# Fitting a minibinder to an arginine-rich site on an ArsR-type protein

The site posed a mixed chemical problem: a helical face with nonpolar and aromatic side chains to cover, bordered by arginines and aspartates that are costly to strip of water without a polar partner. It belonged to an HTH ArsR-type domain-containing protein from Candidatus Micrarchaeota.

Target sequence: MRRRSIIVIRRIETPVERDPDSYVQWLCECLGFGRDELATQIFKDLLKANYKGRHPSSTELCKGRDVTRAAVIYHLNRFIDRGLVERRGRSYSLRDTTLTSTIEEIEEDMLRYFKKFKEIARKVDTEHNIPVE

Starting minibinder, 88 residues: GLEELKQEAIKVMEAKAKAGGENAEFEQPIVNALKANDLFLGAMLLQALAQDGRDTGKAEPDVEKLIKAFLKEYFIWAEKNDAPTFSQ

Folding the sequences together gives this model.
């Protein structure tokens, strides 16, 4: 079975700050990127470009930053694996046209996963002779 | 198999990292991950190196071939062992 994680859940505290940078940082943490400042910065740069109608390459995301090409590509691949980002040729973009719609698509993925989890849980209960619904 | 490809990747990447080229930032972390038997991280970094080669037009054919072979065996092994995988 292939294992994918969209969210690394520990304990999610409600954010107290209300500025855009705090919201993006909080979202990245909840989606499993931790307090990785570089990951958050790359994601912010991608969002900014996408909202201006641009779909940057990994090389373009390196420009003007003290970052390595390895770090940028590594984090972009993590975003793709988590369902946040898509790659088309050499260009990177949000999975959907907005961050909100991208999160809605991730929600649909999560609902599908939990449907599967419940199915497996019923099989485990059945194997232990526990009545299932 | 995967173990042989792991050892070959370590050997090739370590030699290239010591040469001090522009790809040392990929090669050294790959060596470190594979020596620690962190096959998932090693595979992801190998994929990142291959992507960079395609993005820049500077892909080395022998390196691309090694990466492709390693990733093929990694995904086969990961499927059989229910180990983590990732999107290409």
């Amino acid at each position: 079975m292939r294992r994918r994680s969209i969210i690394v859940i520990r304990r999610i505290e409600t954010p107290v700050e209300r500025d855009p940078d705090s919201y993006v940082q909080w979202l990245c943490e909840c989606l499993g990127f931790g307090r990785d400042e570089l990951a958050t910065q790359i994601f912010k740069d991608l969002l900014k470009a996408n909202y201006k109608g641009r779909h940057p390459s990994s090389t373009e995301l390196c420009k003007g930053r003290d970052v390595t090409r390895a770090a940028v590509i590594y984090h972009l691949n993590r975003f793709i694996d988590r369902g946040l980002v898509e790659r088309r040729g050499r260009s990177y973009s949000l999975r959907d046209t907005t961050l909100t719609s991208t999160i809605e698509e991730i929600e649909e993925d999560m609902l599908r996963y939990f449907k599967k989890f419940k199915e497996i849980a019923r099989k485990v209960d059945t194997e232990h002779n526990i009545p299932v619904e | 198999g995967l173990e042989e490809l792991k050892q070959e990747a370590i050997k090739v990447m370590e030699a290239k990292a010591k040469a001090g080229g522009e790809n040392a930032e990929f090669e050294q972390p790959i060596v470190n991950a594979l020596k620690a038997n962190d096959l998932f991280l090693g595979a992801m970094l190998l994929q990142a190196l291959a992507q960079d080669g395609r993005d820049t037009g500077k892909a080395e054919p022998d390196v691309e071939k090694l990466i492709k072979a390693f990733l093929k065996e990694y995904f086969i092994w990961a499927e059989k062992n229910d180990a983590p995988t990732f999107s290409q």

Every structure and verdict here came from computed predictions of the interface, and no affinity was measured.

At the start, binder helix 3 lay across target I73 and Y74, with binder D52 salt-bridged to target R69, while helix 2 met target T68, R69 and A70. All substitutions were in the binder. Each mutant was built from, and compared with, the best design so far, called the working design.

## 1. A50→G and D55→E

The A50→G, D55→E mutant was predicted to bind the target better. Both positions lay in helix 3, and position 50 had no lasting target contact either way. E55 kept the hydrogen bond to target S58 and rested against target R90, replacing a backbone hydrogen bond there. Glutamate's reach may have suited this basic edge, though neither substitution was tested alone. Both were carried forward.

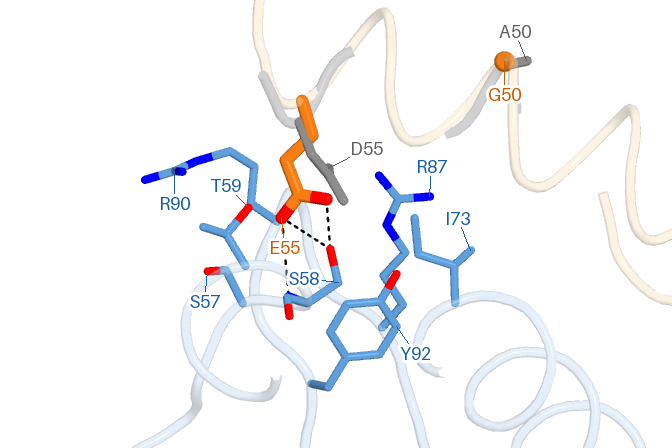
D55→E and A50→G with target S58, R87 and R90, showing old side chains in gray, new ones in orange and target residues in blue. The close-ups each come from a single predicted structure, whose polar contacts are dashed; some don't hold up in repeat predictions, and the text doesn't count them.

## 2. L41→I and D52→E

For L41→I with D52→E, the binding prediction was strongly unfavorable. In helix 3, L41 had leaned on target Y74, while D52 had paired with target R69 and touched I73. The mutant could not be placed reliably on the target. Branching at 41 or extra length at 52 may have spoiled the fit despite the conserved chemistry. Neither was kept.

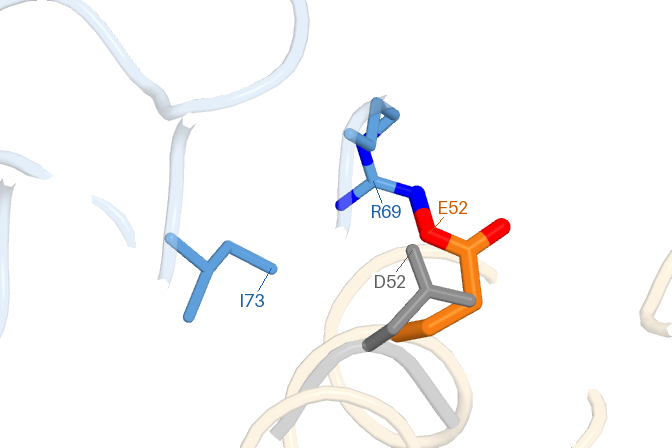
D52→E beside target R69 and I73.

## 3. F26→V

In the model, F26→V rendered the binder far stickier toward the target. The helix 2 phenylalanine had lain against target R69, A70 and I73, whereas valine sat on A70 and A71. Binder N23 and E25 lost their hydrogen bonds to target R69, but binder A48, D52 and E55 gained contact with target Y74, A70 and R69, respectively. In this background, the smaller side chain apparently let helix 3 settle closer. V26 entered the working design.

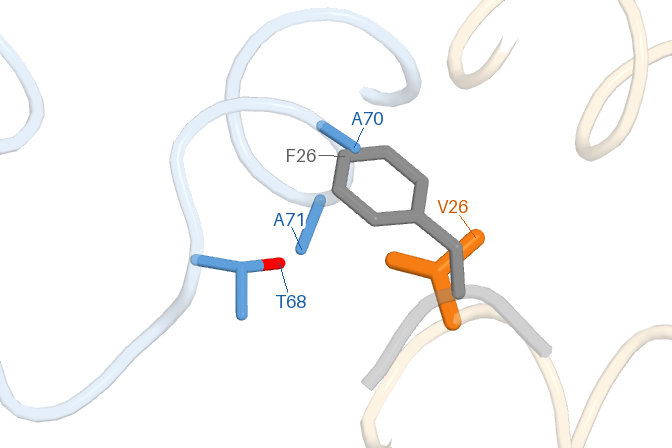
F26→V near target T68, A70 and A71, with the old binder laid onto the new pose.

## 4. V26→F and E55→D

With V26→F and E55→D, the binder was predicted to hold the target far less firmly. F26 moved back onto target R69 and A70, and binder L45 and A48 came off target Y74. Position 55 traded its salt bridge with target R69 for one with R87 and a hydrogen bond to S58. These new bonds seemingly did not repay the looser seating of helix 3. The working design stood.

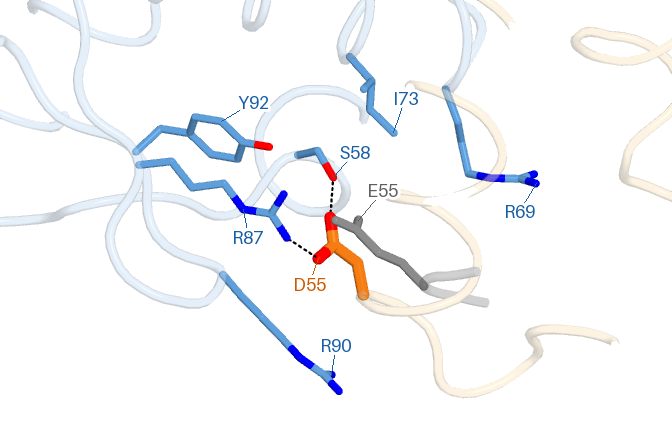
E55→D among target S58, R69, R87 and R90.

## 5. V26→F and E55→Q

V26→F with E55→Q was evaluated for its effect on binding, and the computed call was strongly unfavorable. The pose shifted, leaving F26 only grazing target A70 and Q55 only grazing target R87 and R90. Binder Q51 lost its hydrogen bond to target Y92. Neutral glutamine could not preserve the salt bridge to target R69, a plausible cost that was inseparable from the ring's return. Both were dropped.

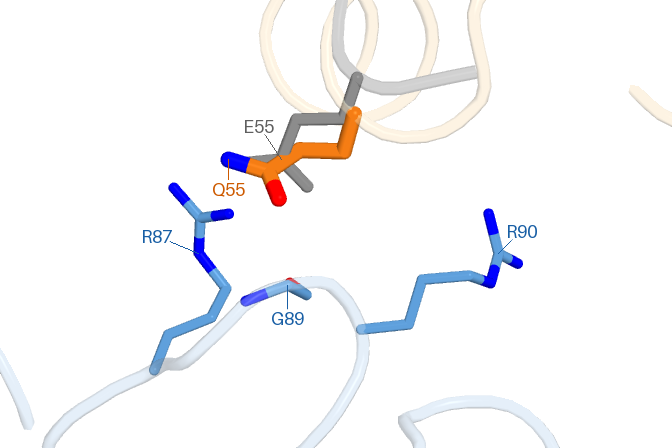
E55→Q near target R87, G89 and R90, with the old binder laid onto the new pose.

## 6. A48→Q, F75→Y and F86→Y

When it came to A48→Q, F75→Y and F86→Y, predicted binding got much worse. No dependable pose emerged. A48 had nestled against target I73 and Y74, while F75 in helix 4 had met target M1 and loop residue F86 had brushed target D81. Crowding by glutamine at the center of the interface was one possible cause, though the tyrosines could have contributed. None was retained.

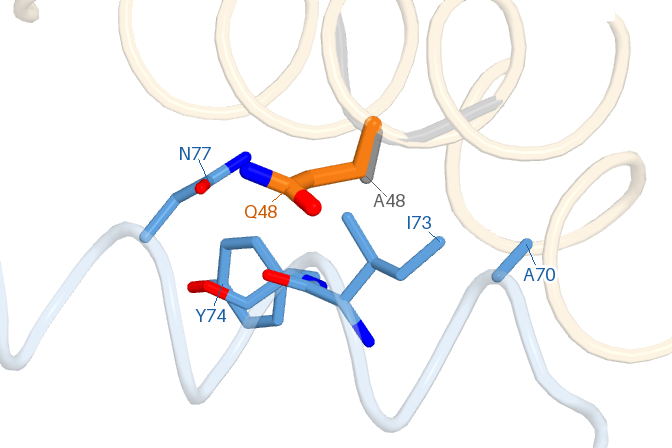
A48→Q near target I73, Y74 and N77, with the mutant laid onto the earlier pose.

## 7. V26→F, M44→Q and E79→D

The V26→F, M44→Q, E79→D mutant bound the target better, by prediction. This time F26 kept valine's contacts with target A70 and A71 and added T68 and Y74. Q44 in helix 3 lay against target Y74 and R78 as methionine had, and position 79 in helix 4 lost a faint touch on target M1. Binder E55 exchanged its salt bridge to target R69 for a hydrogen bond to S58, and binder S87 gained one to target D81.

The ring's value thus seemed to depend on where the surrounding sequence let it sit, although no single substitution could be credited. All three were carried forward.

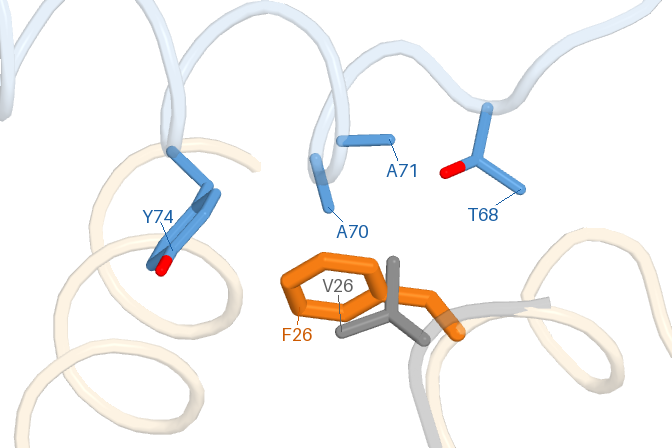
V26→F with target T68, A70, A71 and Y74.

## 8. N23→H and D82→T

For N23→H with D82→T, the modelled effect on binding was strongly unfavorable. The mutant found no trustworthy placement. Both residues sat in loops, where N23 had only skimmed target T68 and D82 had lacked a steady partner, so the contacts did not explain the loss. Asparagine and aspartate often stabilize turns, making a change in loop shape conceivable. Both substitutions were discarded.

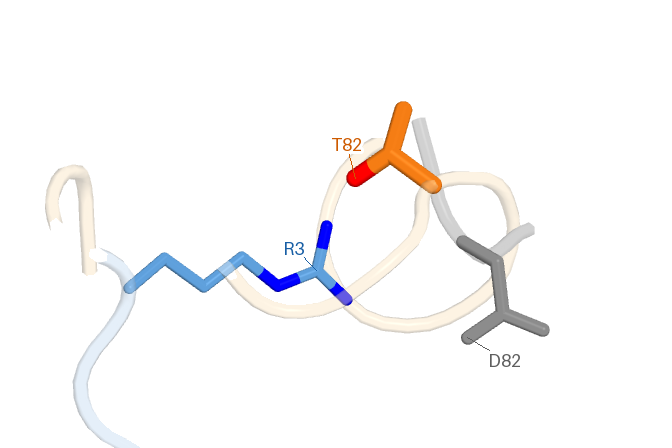
D82→T near target R3, with the mutant laid onto the earlier pose.

## 9. E25→K and S87→H

E25→K and S87→H rendered the modelled binder stickier toward the target. In helix 2, E25 had held a negative charge close to target D66; K25 instead formed a salt bridge with it and hydrogen-bonded to its backbone. In the terminal loop, H87 kept serine's hydrogen bonds to target D81, added one to N77, and lay against N77 and I80. Binder E55 regained its salt bridge to target R69 and released S58.

Charge matching and fuller coverage of the target helix could each have helped. Both substitutions joined the working design.

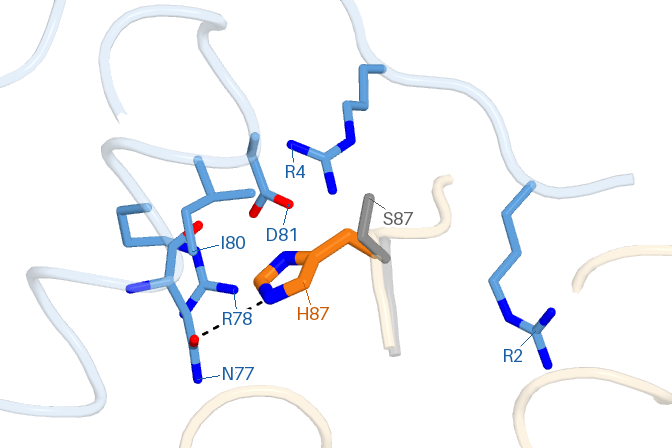
S87→H with target N77, R78, I80 and D81.

## 10. F86→Y

With F86→Y, the binder was expected to hold the target less firmly. F86 had lightly touched target R78 and D81, and tyrosine brushed only D81. Binder Q44 came off target R78, while binder Q47 and H87 lost their hydrogen bonds to target N77. The added hydroxyl may have displaced the loop enough to disturb these neighbors. F86 stayed.

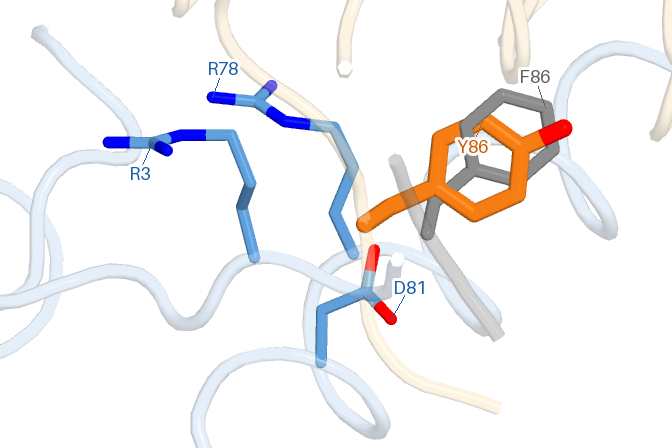
F86→Y near target R3, R78 and D81.

## 11. F75→Y and F86→W

F75→Y with F86→W was evaluated for binding, and the predicted call was unfavorable. Y75 picked up a contact with target M1, and W86 remained on the fringe of target R78 and D81. Binder Q47 and H87 again lost their hydrogen bonds to target N77. This echo of the previous mutant suggested that enlarging residue 86 unsettled the polar network. Neither was adopted.

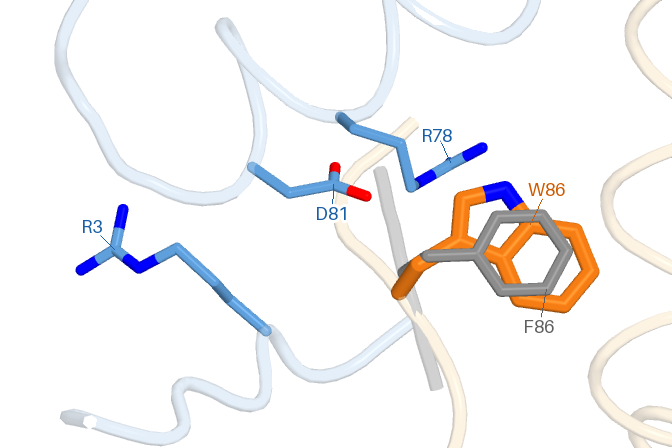
F86→W near target R3, R78 and D81.

## 12. L49→W

When it came to L49→W, computed binding got much worse. Leucine and tryptophan alike made only glancing contact with target A70 from helix 3. Binder D52 gained contact with target R69, and binder Q44 lost target R78. These modest changes did not account for so large a drop, though the bulky indole may have strained the binder's own packing. L49 was retained.

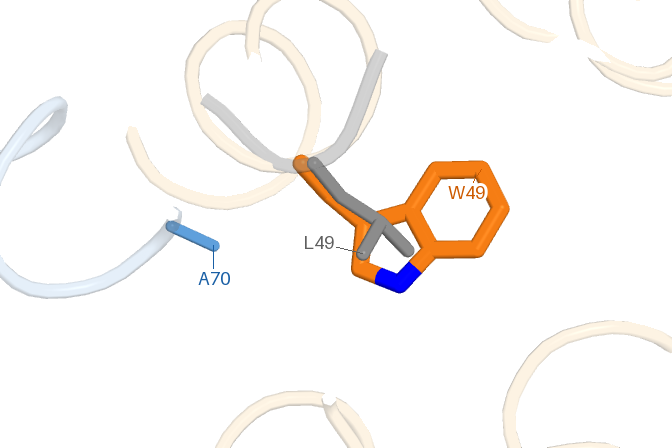
L49→W beside target A70.

## 13. T85→Y

The T85→Y mutant was predicted to bind the target about equally well. The loop threonine had scarcely reached target R2 and R3, whereas tyrosine lay along R3 and R4, as aromatic rings often do with arginine. Binder Q47 meanwhile lost its hydrogen bond to target N77, so gain and loss may have cancelled. The working design kept T85.

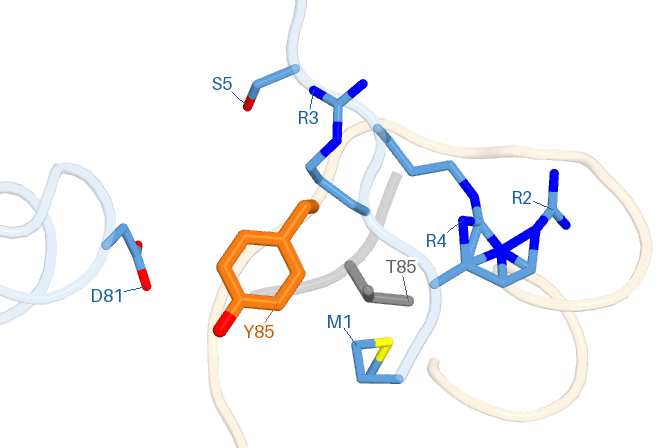
T85→Y with target R2, R3 and R4.

## 14. Q44→W and L45→I

For Q44→W with L45→I, the binding forecast was strongly unfavorable. Both original side chains had rested on target Y74, with Q44 also reaching target R78, and the mutant yielded no credible pose. Either a large indole or a β-branched residue in helix 3 could have disrupted the fit around that tyrosine. Both were set aside.

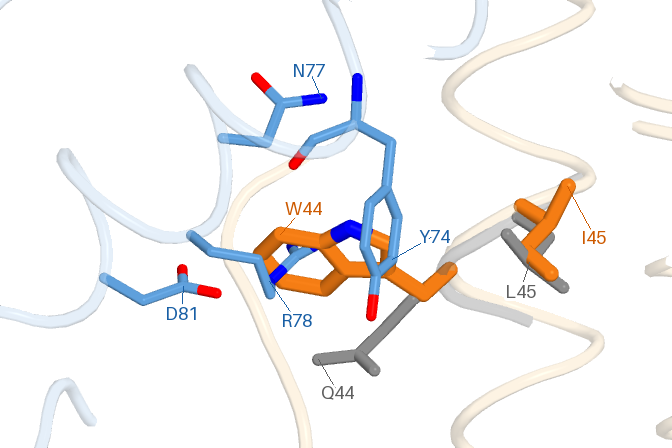
Q44→W and L45→I near target Y74, N77 and R78, with the mutant laid onto the earlier pose.

## 15. L45→Y, F75→L and H87→E

In the prediction, L45→Y, F75→L and H87→E rendered the binder far less sticky toward the target. It took a different pose, in which position 87 left target N77, I80 and D81 for salt bridges with R69 and R90 and hydrogen bonds to S57 and S58. Y45 touched target I73 as well as Y74, and position 75 still had no steady partner. Repulsion between E87 and target D81 may have encouraged the move, as may the bulk of Y45. None was kept.

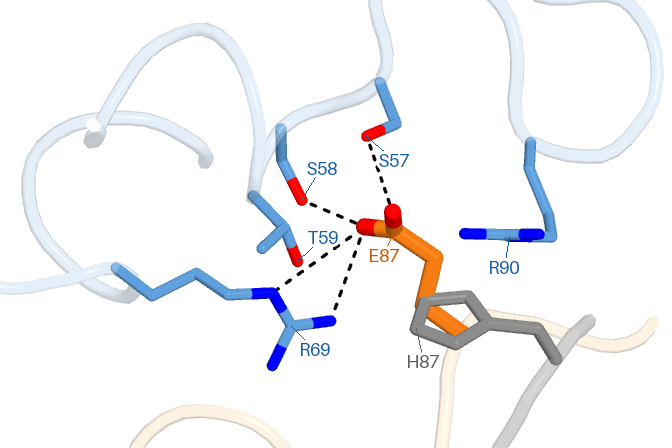
H87→E near target S57, S58, R69 and R90, with the old binder laid onto the new pose.

## 16. N23→F and Q47→L

With N23→F and Q47→L, the modelled binder held the target far less firmly. Position 23 lost its slight touch on target T68, and L47 in helix 3 could not reproduce glutamine's hydrogen bond to target N77. The pose shifted, taking binder F26 off target T68 and Y74, and binder Q44 off target R78. The missing amide, an altered loop, or both could have been responsible. The working design was unchanged.

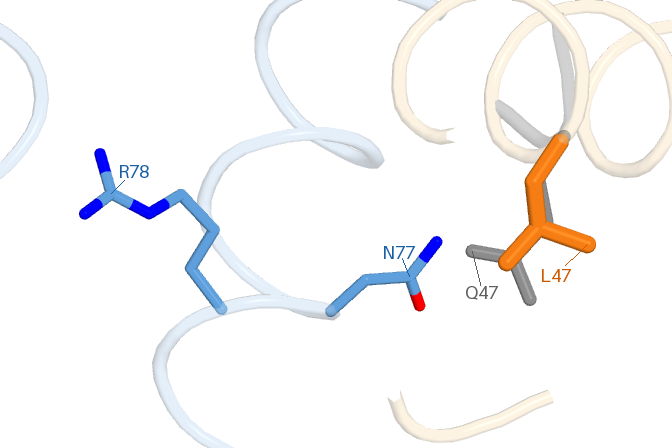
Q47→L beside target N77 and R78.

## What the predictions favored

The best design overall was mutant 9, predicted to bind far better than the start. It carried E25→K, M44→Q, A50→G, D55→E, E79→D and S87→H, with phenylalanine restored at 26.

Final sequence: GLEELKQEAIKVMEAKAKAGGENAKFEQPIVNALKANDLFLGAQLLQALGQDGRETGKAEPDVEKLIKAFLKEYFIWADKNDAPTFHQ

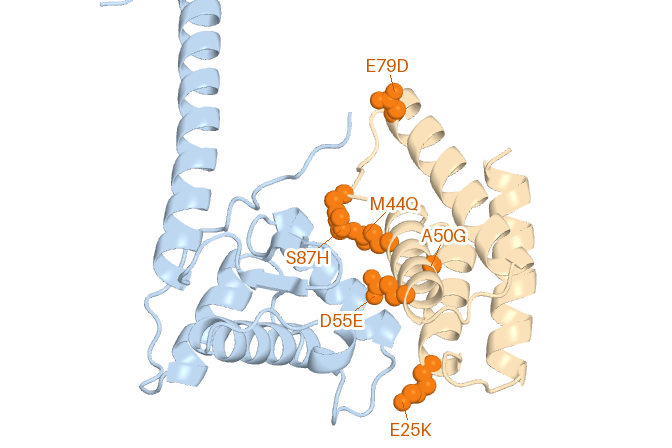
The final complex, with the target in pale blue, the binder in pale orange and side chains that differ from the start as orange spheres.

The final interface was confidently modelled, though the roles of individual residues were largely inferred from contacts and combined substitutions. At its center, the predictions favored a close-fitting helix 3, with leucines at 41 and 45 and glutamine at 44 around target Y74, and a small alanine at 48 against target I73 and Y74. Binder position 26 suited a nonpolar side chain over target A70 and A71, with valine or phenylalanine preferred according to the background.

Around that center, they favored complementary polar groups: acidic D52 and E55 for target R69, basic K25 for target D66, the amides of Q47 and Q51 for target N77, and H87 spanning target N77 and D81.

They disfavored larger rings at binder positions 49 and 86. Combinations also fared poorly when they put bulky residues at 44, 45 or 48, shortened or neutralized E55, placed an acid at 87, replaced N23, or paired I41 with E52. Neither conservative chemistry nor sparse target contact made a substitution safe in these predictions.